User: The target is a DUF7673 domain-containing protein from Thioalkalivibrio: MPRIATVDADQALDRLLDVALNHSGQARSVRRVLLACYNAPEWPLDLSDLRGLDPDLQASALTAIGLFMEGSDLYKHRPEAPWQAIWDLACQETEDGDRTR

The starting nanobody, numbered sequentially, is: EVQLVESGGGLVQPGGSLRLSCAASGRTPGIFGMAWYRQAPGKGRELVAGIRIFDVTTYADSVKGRFTISRDNAKNTLYLQMNSLRPEDTAVYYCAALYERDRVGNTLPLEDMSYWGQGTLVTVSS

A model of the two together, with the target as the first chain:
Amino acid sequence: MPRIATVDADQALDRLLDVALNHSGQARSVRRVLLACYNAPEWPLDLSDLRGLDPDLQASALTAIGLFMEGSDLYKHRPEAPWQAIWDLACQETEDGDRTR
Amino acid sequence: EVQLVESGGGLVQPGGSLRLSCAASGRTPGIFGMAWYRQAPGKGRELVAGIRIFDVTTYADSVKGRFTISRDNAKNTLYLQMNSLRPEDTAVYYCAALYERDRVGNTLPLEDMSYWGQGTLVTVSS
């Protein structure tokens, strides 16, 4: 059984947040991981988004998911991070998809 | 759309405690915040406590230190823990949600929330 690589929790969060406001497909997937770790029922995670990430982002995402599974609230560990901007981008992306007819 | 159902109201003596619950059903990405409002007989509606994205909370001055708002995202449920209840806390308590597309600024409004529950009565009396 292959082992899934993980990284240090602080390094993982910093890496994800460093990418989160970028305008790329990987950044969109990172935002979805972060929002799923905030409110999974509202922001269900599509596992295919994880497969499209570079390996270091995959390891960081898995670490964040592990912290979420342990009951950690990632946003409380980084209160200075731009959570509102991450939220705004994700909501805009959802509304743009909903408005496409 | 989200549907909101409140429970946990009732009759309690001064100094007592109650815990209100608001079950949210339906999935609507982009709920900016949720809050508890109350309306006493013959009075206007007031914000009691709110919780915005990433657990940012706010409280009316009259309830600070006595009431605690919280949310359990796994159960899709909003709570209001009310301690040290006073007769002036007697009111119908409403759960409300604000959708991101309806948001104006970073505060929860007095009247223009996106969705409202039907309310639950809290009576604080000897």

Expert: All structures and outcomes here come from computation, not measurement.

User: Binder Ile53, in CDR2, rests against target Trp87. Might the Ile53Leu variant be expected to bind more poorly?

Expert: Yes, poorer binding is expected, so the starting design remains the current lead. No reliable pose emerges, but isoleucine's branching may fit Trp87 better.

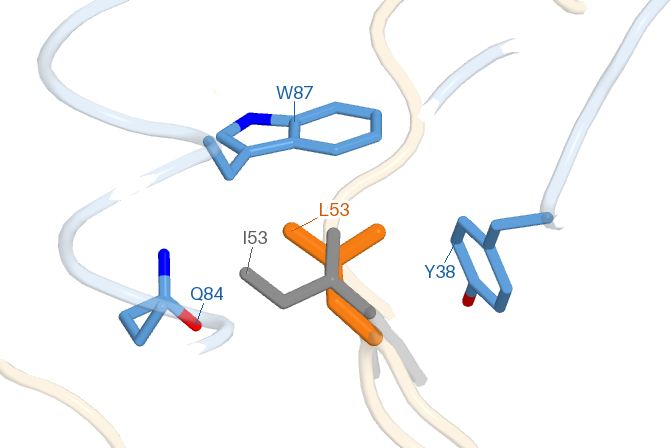
Ile53Leu (old side chain gray, new orange) with target Tyr38, Gln84 and Trp87 (blue). The close-ups each come from a single predicted structure, whose polar contacts are dashed; the discussion ignores those that don't recur across predictions.

User: Binder Phe54 nestles among target Leu35, Tyr38, Tyr75, Trp83 and Trp87, while Asp55 bonds with target Tyr75 and Lys76. What is the expected outcome of Phe54Asp with Asp55Tyr?

Expert: Probably greatly diminished binding, with no dependable pose. Burying a charge in an aromatic pocket is likely costly, though either edit could be responsible.

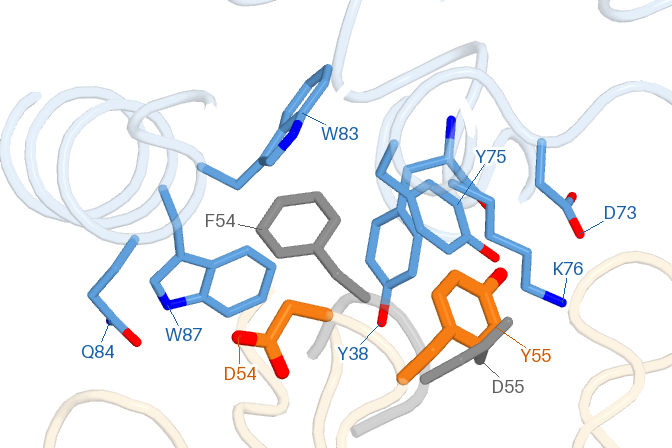
Phe54Asp and Asp55Tyr overlaid on the earlier pose, near target Tyr38, Tyr75 and Trp83.

User: Binder Glu100, in CDR3, contacts target Trp87 and Cys91, close to Asp88. Would Glu100Arg likely compromise the binder's hold?

Expert: Unlikely; the hold is predicted to tighten, making this the current lead. Arg100 keeps both neighbours, forms salt bridges with target Asp88 and Glu95, and hydrogen-bonds to Gln92. Attraction apparently replaces repulsion along this acidic helix.

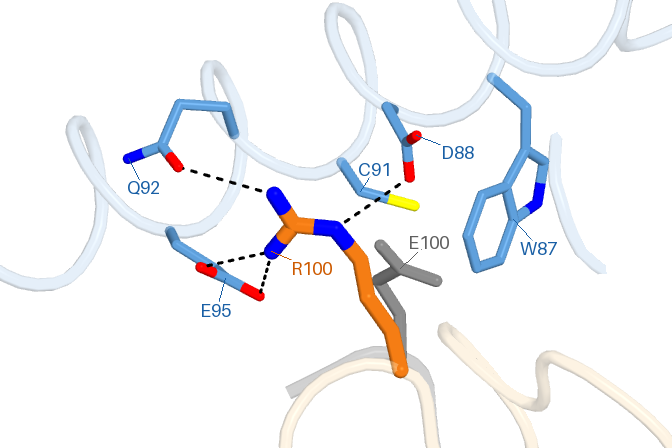
Glu100Arg with target Asp88, Gln92 and Glu95.

User: In CDR1, Arg27 has no stable contact, and Gly30's backbone hydrogen-bonds to target Glu42. Suppose someone swaps in Arg27Asn and Gly30Tyr. Would that be an upgrade?

Expert: Yes, a predicted upgrade, and both edits join the current lead. Tyr30 lies against target Glu42, Trp43, Trp87, Cys91 and Thr94, hydrogen-bonding to Thr94. Asn27 finds no lasting partner, so the added packing is a plausible explanation, though neither edit is tested alone.

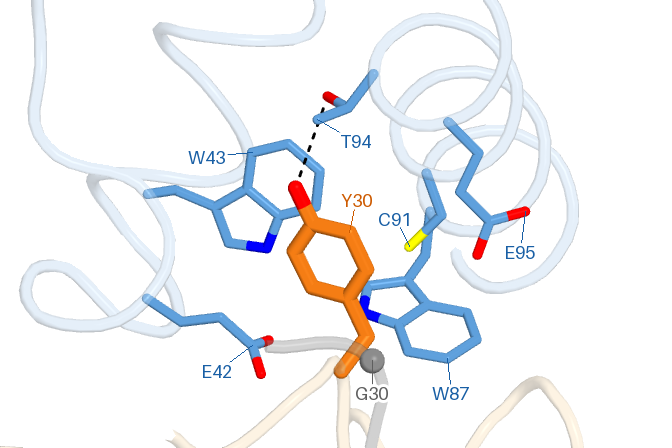
Gly30Tyr with target Trp43, Trp87 and Thr94.

User: Binder Ile53 touches target Gln84 and Trp87, and Phe54 fills the aromatic pocket. Might Ile53Glu with Phe54Ala bind more poorly?

Expert: Yes, far poorer binding is expected. The pose is uncertain, but together the edits presumably strip away much of CDR2's hydrophobic packing.

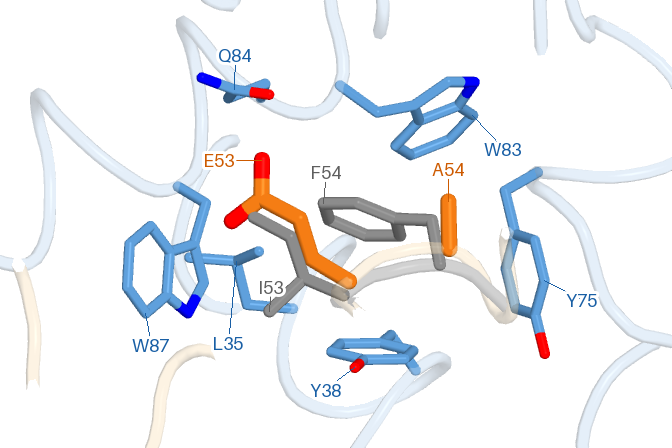
Ile53Glu and Phe54Ala overlaid on the earlier pose, near target Tyr38, Trp83 and Trp87.

User: Binder Tyr30 bonds to target Thr94, and Arg100 to target Asp88 and Glu95. What is the expected outcome of Tyr30Met with Arg100Phe?

Expert: Probably much weaker binding. The design cannot be placed reliably, perhaps because neither new side chain can form those polar bonds.

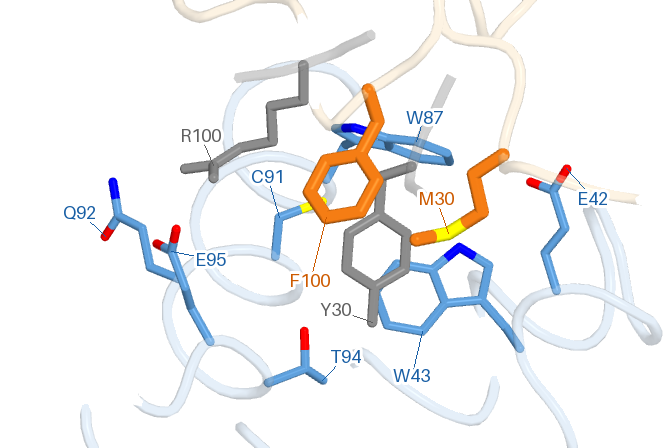
Tyr30Met and Arg100Phe with target Trp87, Thr94 and Glu95.

User: Binder Tyr30 and Ile53 both touch target Trp87. Would Tyr30Leu with Ile53Tyr likely compromise the hold?

Expert: Yes, the predicted hold suffers severely, leaving no trustworthy pose. Leucine lacks the ring and hydroxyl, while tyrosine may crowd position 53.

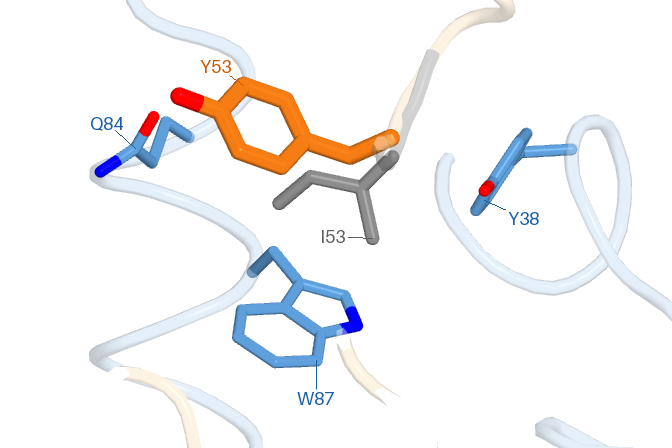
Ile53Tyr overlaid on the earlier pose, near target Tyr38, Gln84 and Trp87.

User: Binder Arg100 and Arg103 both pair with target Asp88. Suppose someone swaps in Arg100Ser and Arg103Ala. Would that be an upgrade?

Expert: No, a large predicted downgrade. Ser100 hydrogen-bonds to target Trp87 and binder Arg52 to target Gln84, but Ala103 has no steady partner and Tyr30 loses its bond to target Thr94. Giving up the salt bridges probably outweighs the gains.

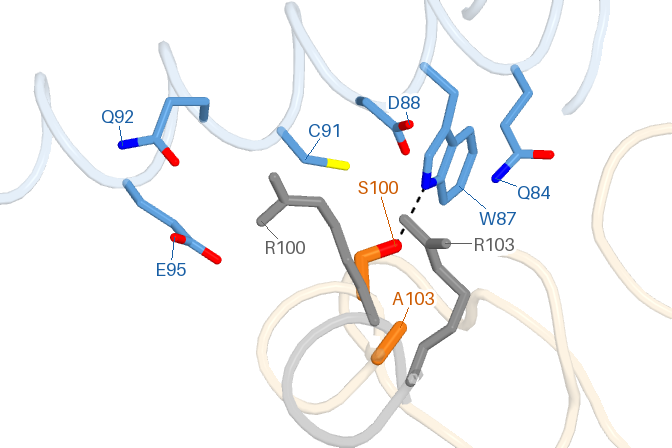
Arg100Ser and Arg103Ala with target Trp87, Asp88 and Glu95.

User: Binder Tyr30 sits by target Trp43 and Thr94, and Ile53 by target Gln84 and Trp87. Might Tyr30Trp with Ile53Lys bind more poorly?

Expert: Yes, much poorer binding is expected. Without a settled pose, extra bulk at 30 and charge at 53 are only possible causes.

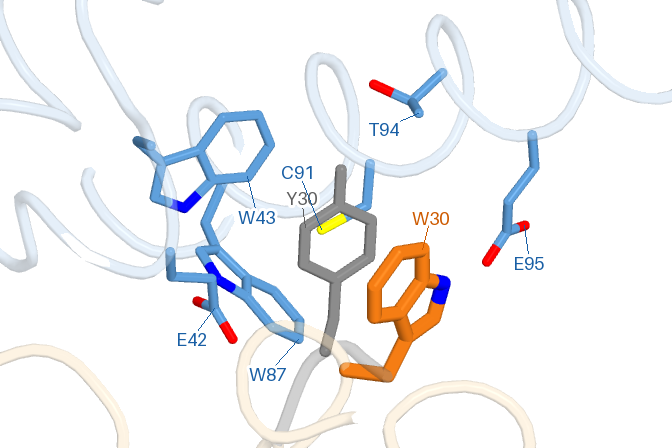
Tyr30Trp overlaid on the earlier pose, near target Trp43, Trp87 and Thr94.

User: Binder Arg100 lies along target Trp87 and Cys91, bridging Asp88 and Glu95. What is the expected outcome of Arg100Trp?

Expert: Probably sharply diminished binding, with no clear pose. In this design, an indole ring seemingly cannot compensate for the lost salt bridges.

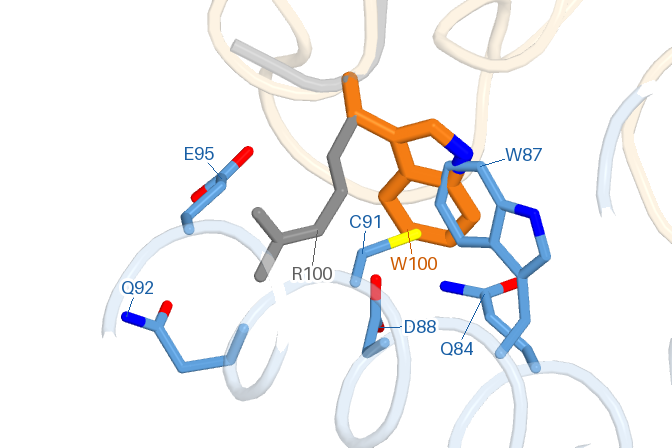
Arg100Trp overlaid on the earlier pose, near target Trp87, Asp88 and Glu95.

User: Binder Tyr30 both touches and hydrogen-bonds to target Thr94. Would Tyr30Phe likely compromise the hold?

Expert: Yes, a severe loss is predicted, and the pose becomes unreliable. Only the hydroxyl is removed, which suggests that its hydrogen bond matters and the ring alone is insufficient.

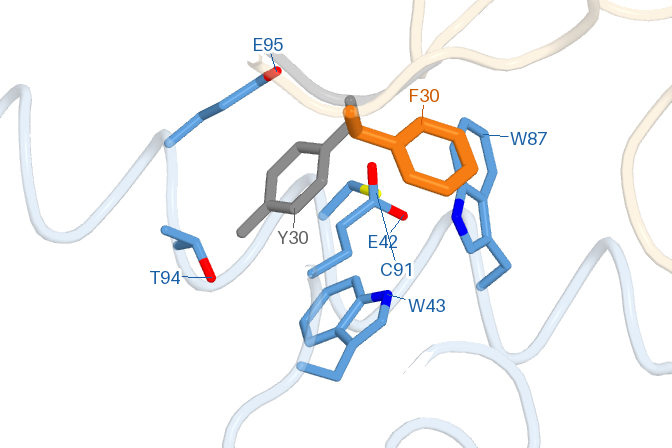
Tyr30Phe overlaid on the earlier pose, near target Trp43, Cys91 and Thr94.

User: Binder Ile53 and Arg100 both contact target Trp87, the arginine also reaching Asp88 and Glu95. Suppose someone swaps in Ile53Val and Arg100Gly. Would that be an upgrade?

Expert: No, a steep predicted downgrade, without a convincing pose. Both side chains shrink, presumably sacrificing packing and charge pairing.

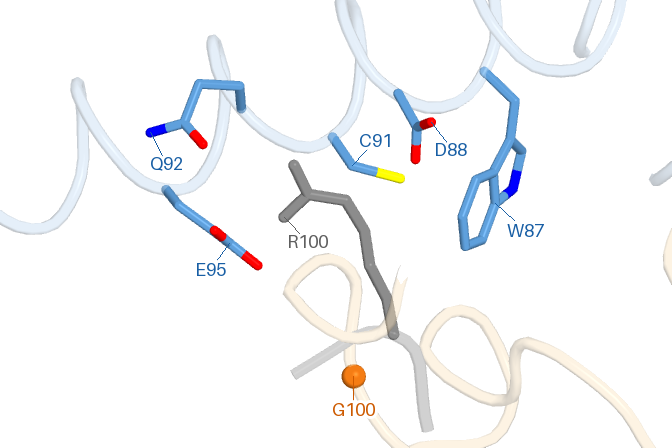
Arg100Gly overlaid on the earlier pose, near target Trp87, Asp88 and Glu95.

User: Binder Pro29 just grazes target Glu42, while Arg100 pairs with target Asp88 and Glu95. Might Pro29Arg with Arg100Trp bind more poorly?

Expert: No; it is predicted to bind better and becomes the current lead. Arg29 hydrogen-bonds with target Glu42 and lies against Trp43 and Thr94. Trp100 covers target Trp87, Asp88, Cys91 and Gln92 and hydrogen-bonds to Glu95. Binder Tyr30 leaves target Glu42, Trp43 and Trp87 for Glu95, which binder Tyr99 also engages. Since Arg100Trp alone fares badly, Arg29 appears to rearrange CDR1's contacts in a way that accommodates tryptophan.

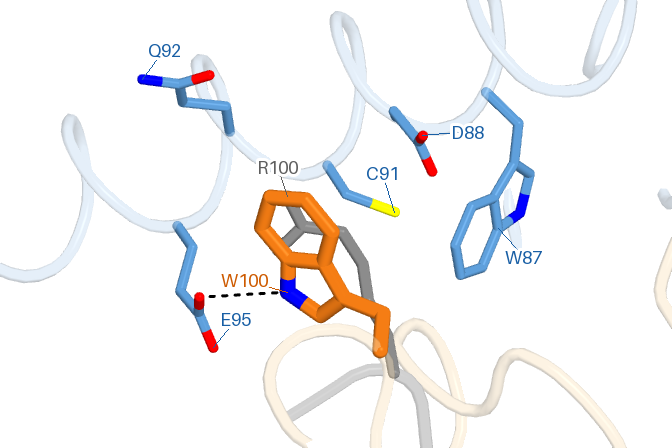
Arg100Trp with target Trp87, Cys91 and Glu95.

User: Binder Tyr30 now hydrogen-bonds to the backbone of target Glu95, and Tyr99 bonds to the same residue. What is the expected outcome of Tyr30Trp with Tyr99Ile?

Expert: Probably diminished binding. Trp30 touches target Cys91 and Thr94, but Ile99 has no stable contact. Binder positions 30, 99 and 100 all lose hydrogen bonds to Glu95, a likely cause.

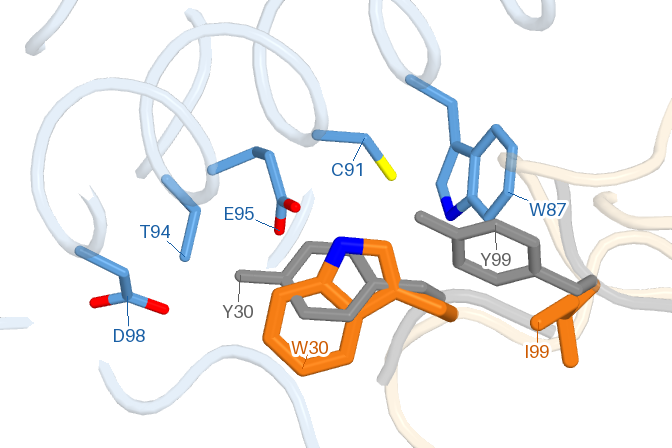
Tyr30Trp and Tyr99Ile with target Cys91, Thr94 and Glu95.

User: In CDR1, Ile31 brushes target Trp87, and Phe32 leans on target Gln84 and Trp87. Would Ile31Pro with Phe32Leu likely compromise the hold?

Expert: Yes, the modelled hold weakens greatly. The pose shifts, Pro31 loses contact, and Leu32 keeps only Trp87. Binder Thr28 and Arg29 lose hydrogen bonds to target Glu42, although Arg29 gains a salt bridge there. Proline may distort the loop, and leucine offers less surface.

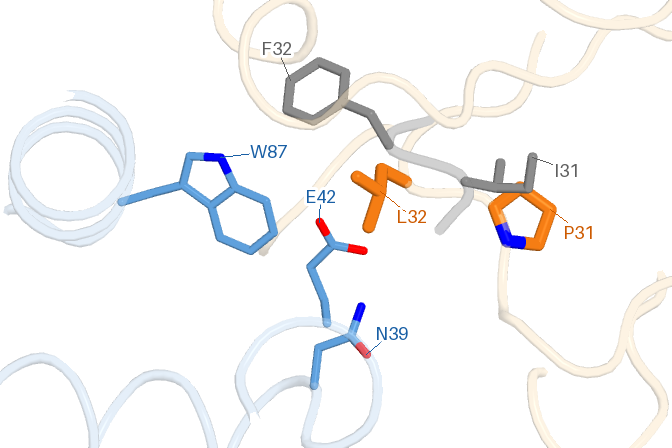
Ile31Pro and Phe32Leu near target Asn39, Glu42 and Trp87, with the old binder overlaid on the new pose.

User: Binder Tyr30 contacts target Cys91 and Glu95, while Gly105 in CDR3 skims target Gln84. Suppose someone swaps in Tyr30Asp and Gly105Phe. Would that be an upgrade?

Expert: No, a major predicted downgrade. Asp30 keeps only Cys91, Phe105 finds no steady partner, and binder Trp100 loses its bond to Glu95. The acidic helix may repel aspartate, though replacing glycine could also strain CDR3.

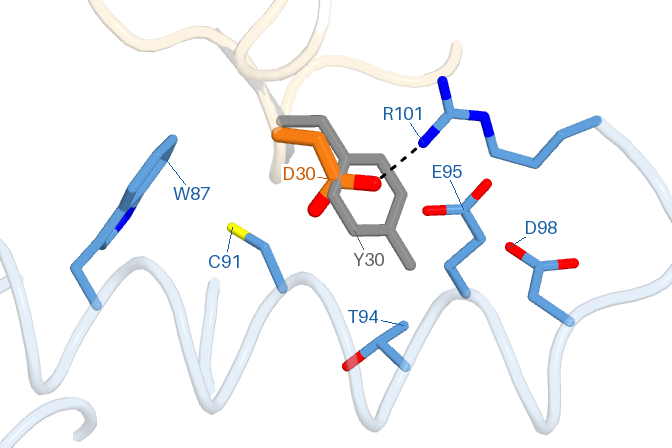
Tyr30Asp with target Cys91, Thr94 and Glu95.

User: Binder Tyr30 and Tyr99 both bond to target Glu95. Might Tyr30Leu with Tyr99Ser bind more poorly?

Expert: Yes, poorer binding is expected. Leu30 fits against target Cys91, Thr94 and Glu95, but Ser99 makes no lasting contact, and binder Trp100's bond to Glu95 disappears. Packing apparently cannot replace these hydrogen bonds.

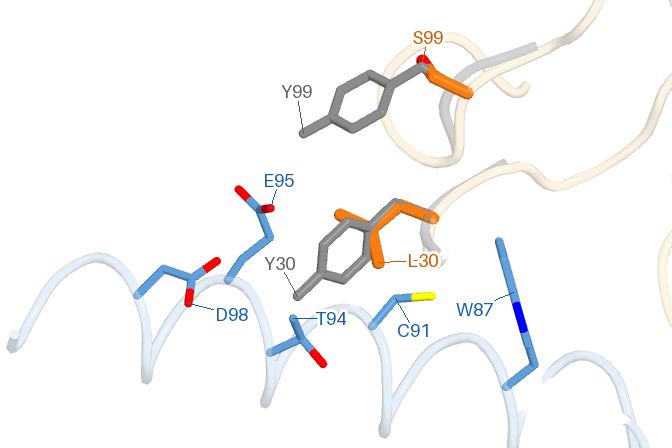
Tyr30Leu and Tyr99Ser with target Cys91, Thr94 and Glu95.

User: Which design comes out best?

Expert: The one carrying Arg27Asn, Pro29Arg, Gly30Tyr and Glu100Trp, which has a confidently modelled interface and is predicted to bind far better than the start: EVQLVESGGGLVQPGGSLRLSCAASGNTRYIFGMAWYRQAPGKGRELVAGIRIFDVTTYADSVKGRFTISRDNAKNTLYLQMNSLRPEDTAVYYCAALYWRDRVGNTLPLEDMSYWGQGTLVTVSS

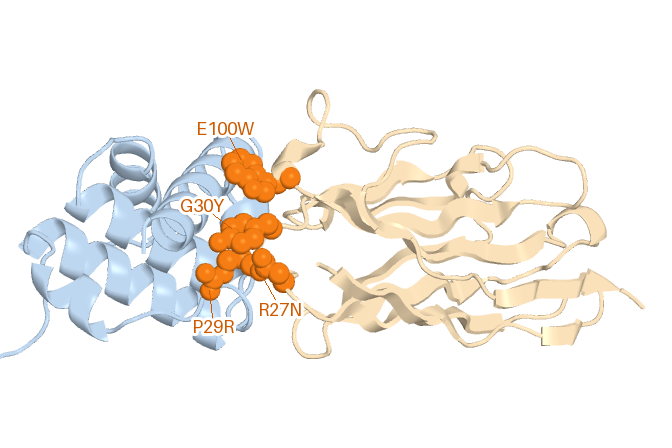
The final complex, with the target pale blue, the binder pale orange and changed side chains as orange spheres.

User: What does this target want from a binder?

Expert: The predictions favor hydrophobic packing around target Trp87, supplied by binder Phe32, Ile53 and Phe54, the last filling the aromatic pocket. Along the acidic helix, they favor hydrogen-bond donors and positive charge: binder Tyr30, Tyr99 and Trp100 at target Glu95, binder Arg101 at Glu95 and Asp96, and binder Arg103 at Asp88. Position 100 suits arginine, or tryptophan when Arg29 is there to engage target Glu42.

They disfavor replacing binder Tyr30 or Ile53, even with close relatives, and placing acidic side chains against the acidic helix. Paired edits also argue against removing Phe54's ring, putting proline at 31 or leaving a small side chain at 100.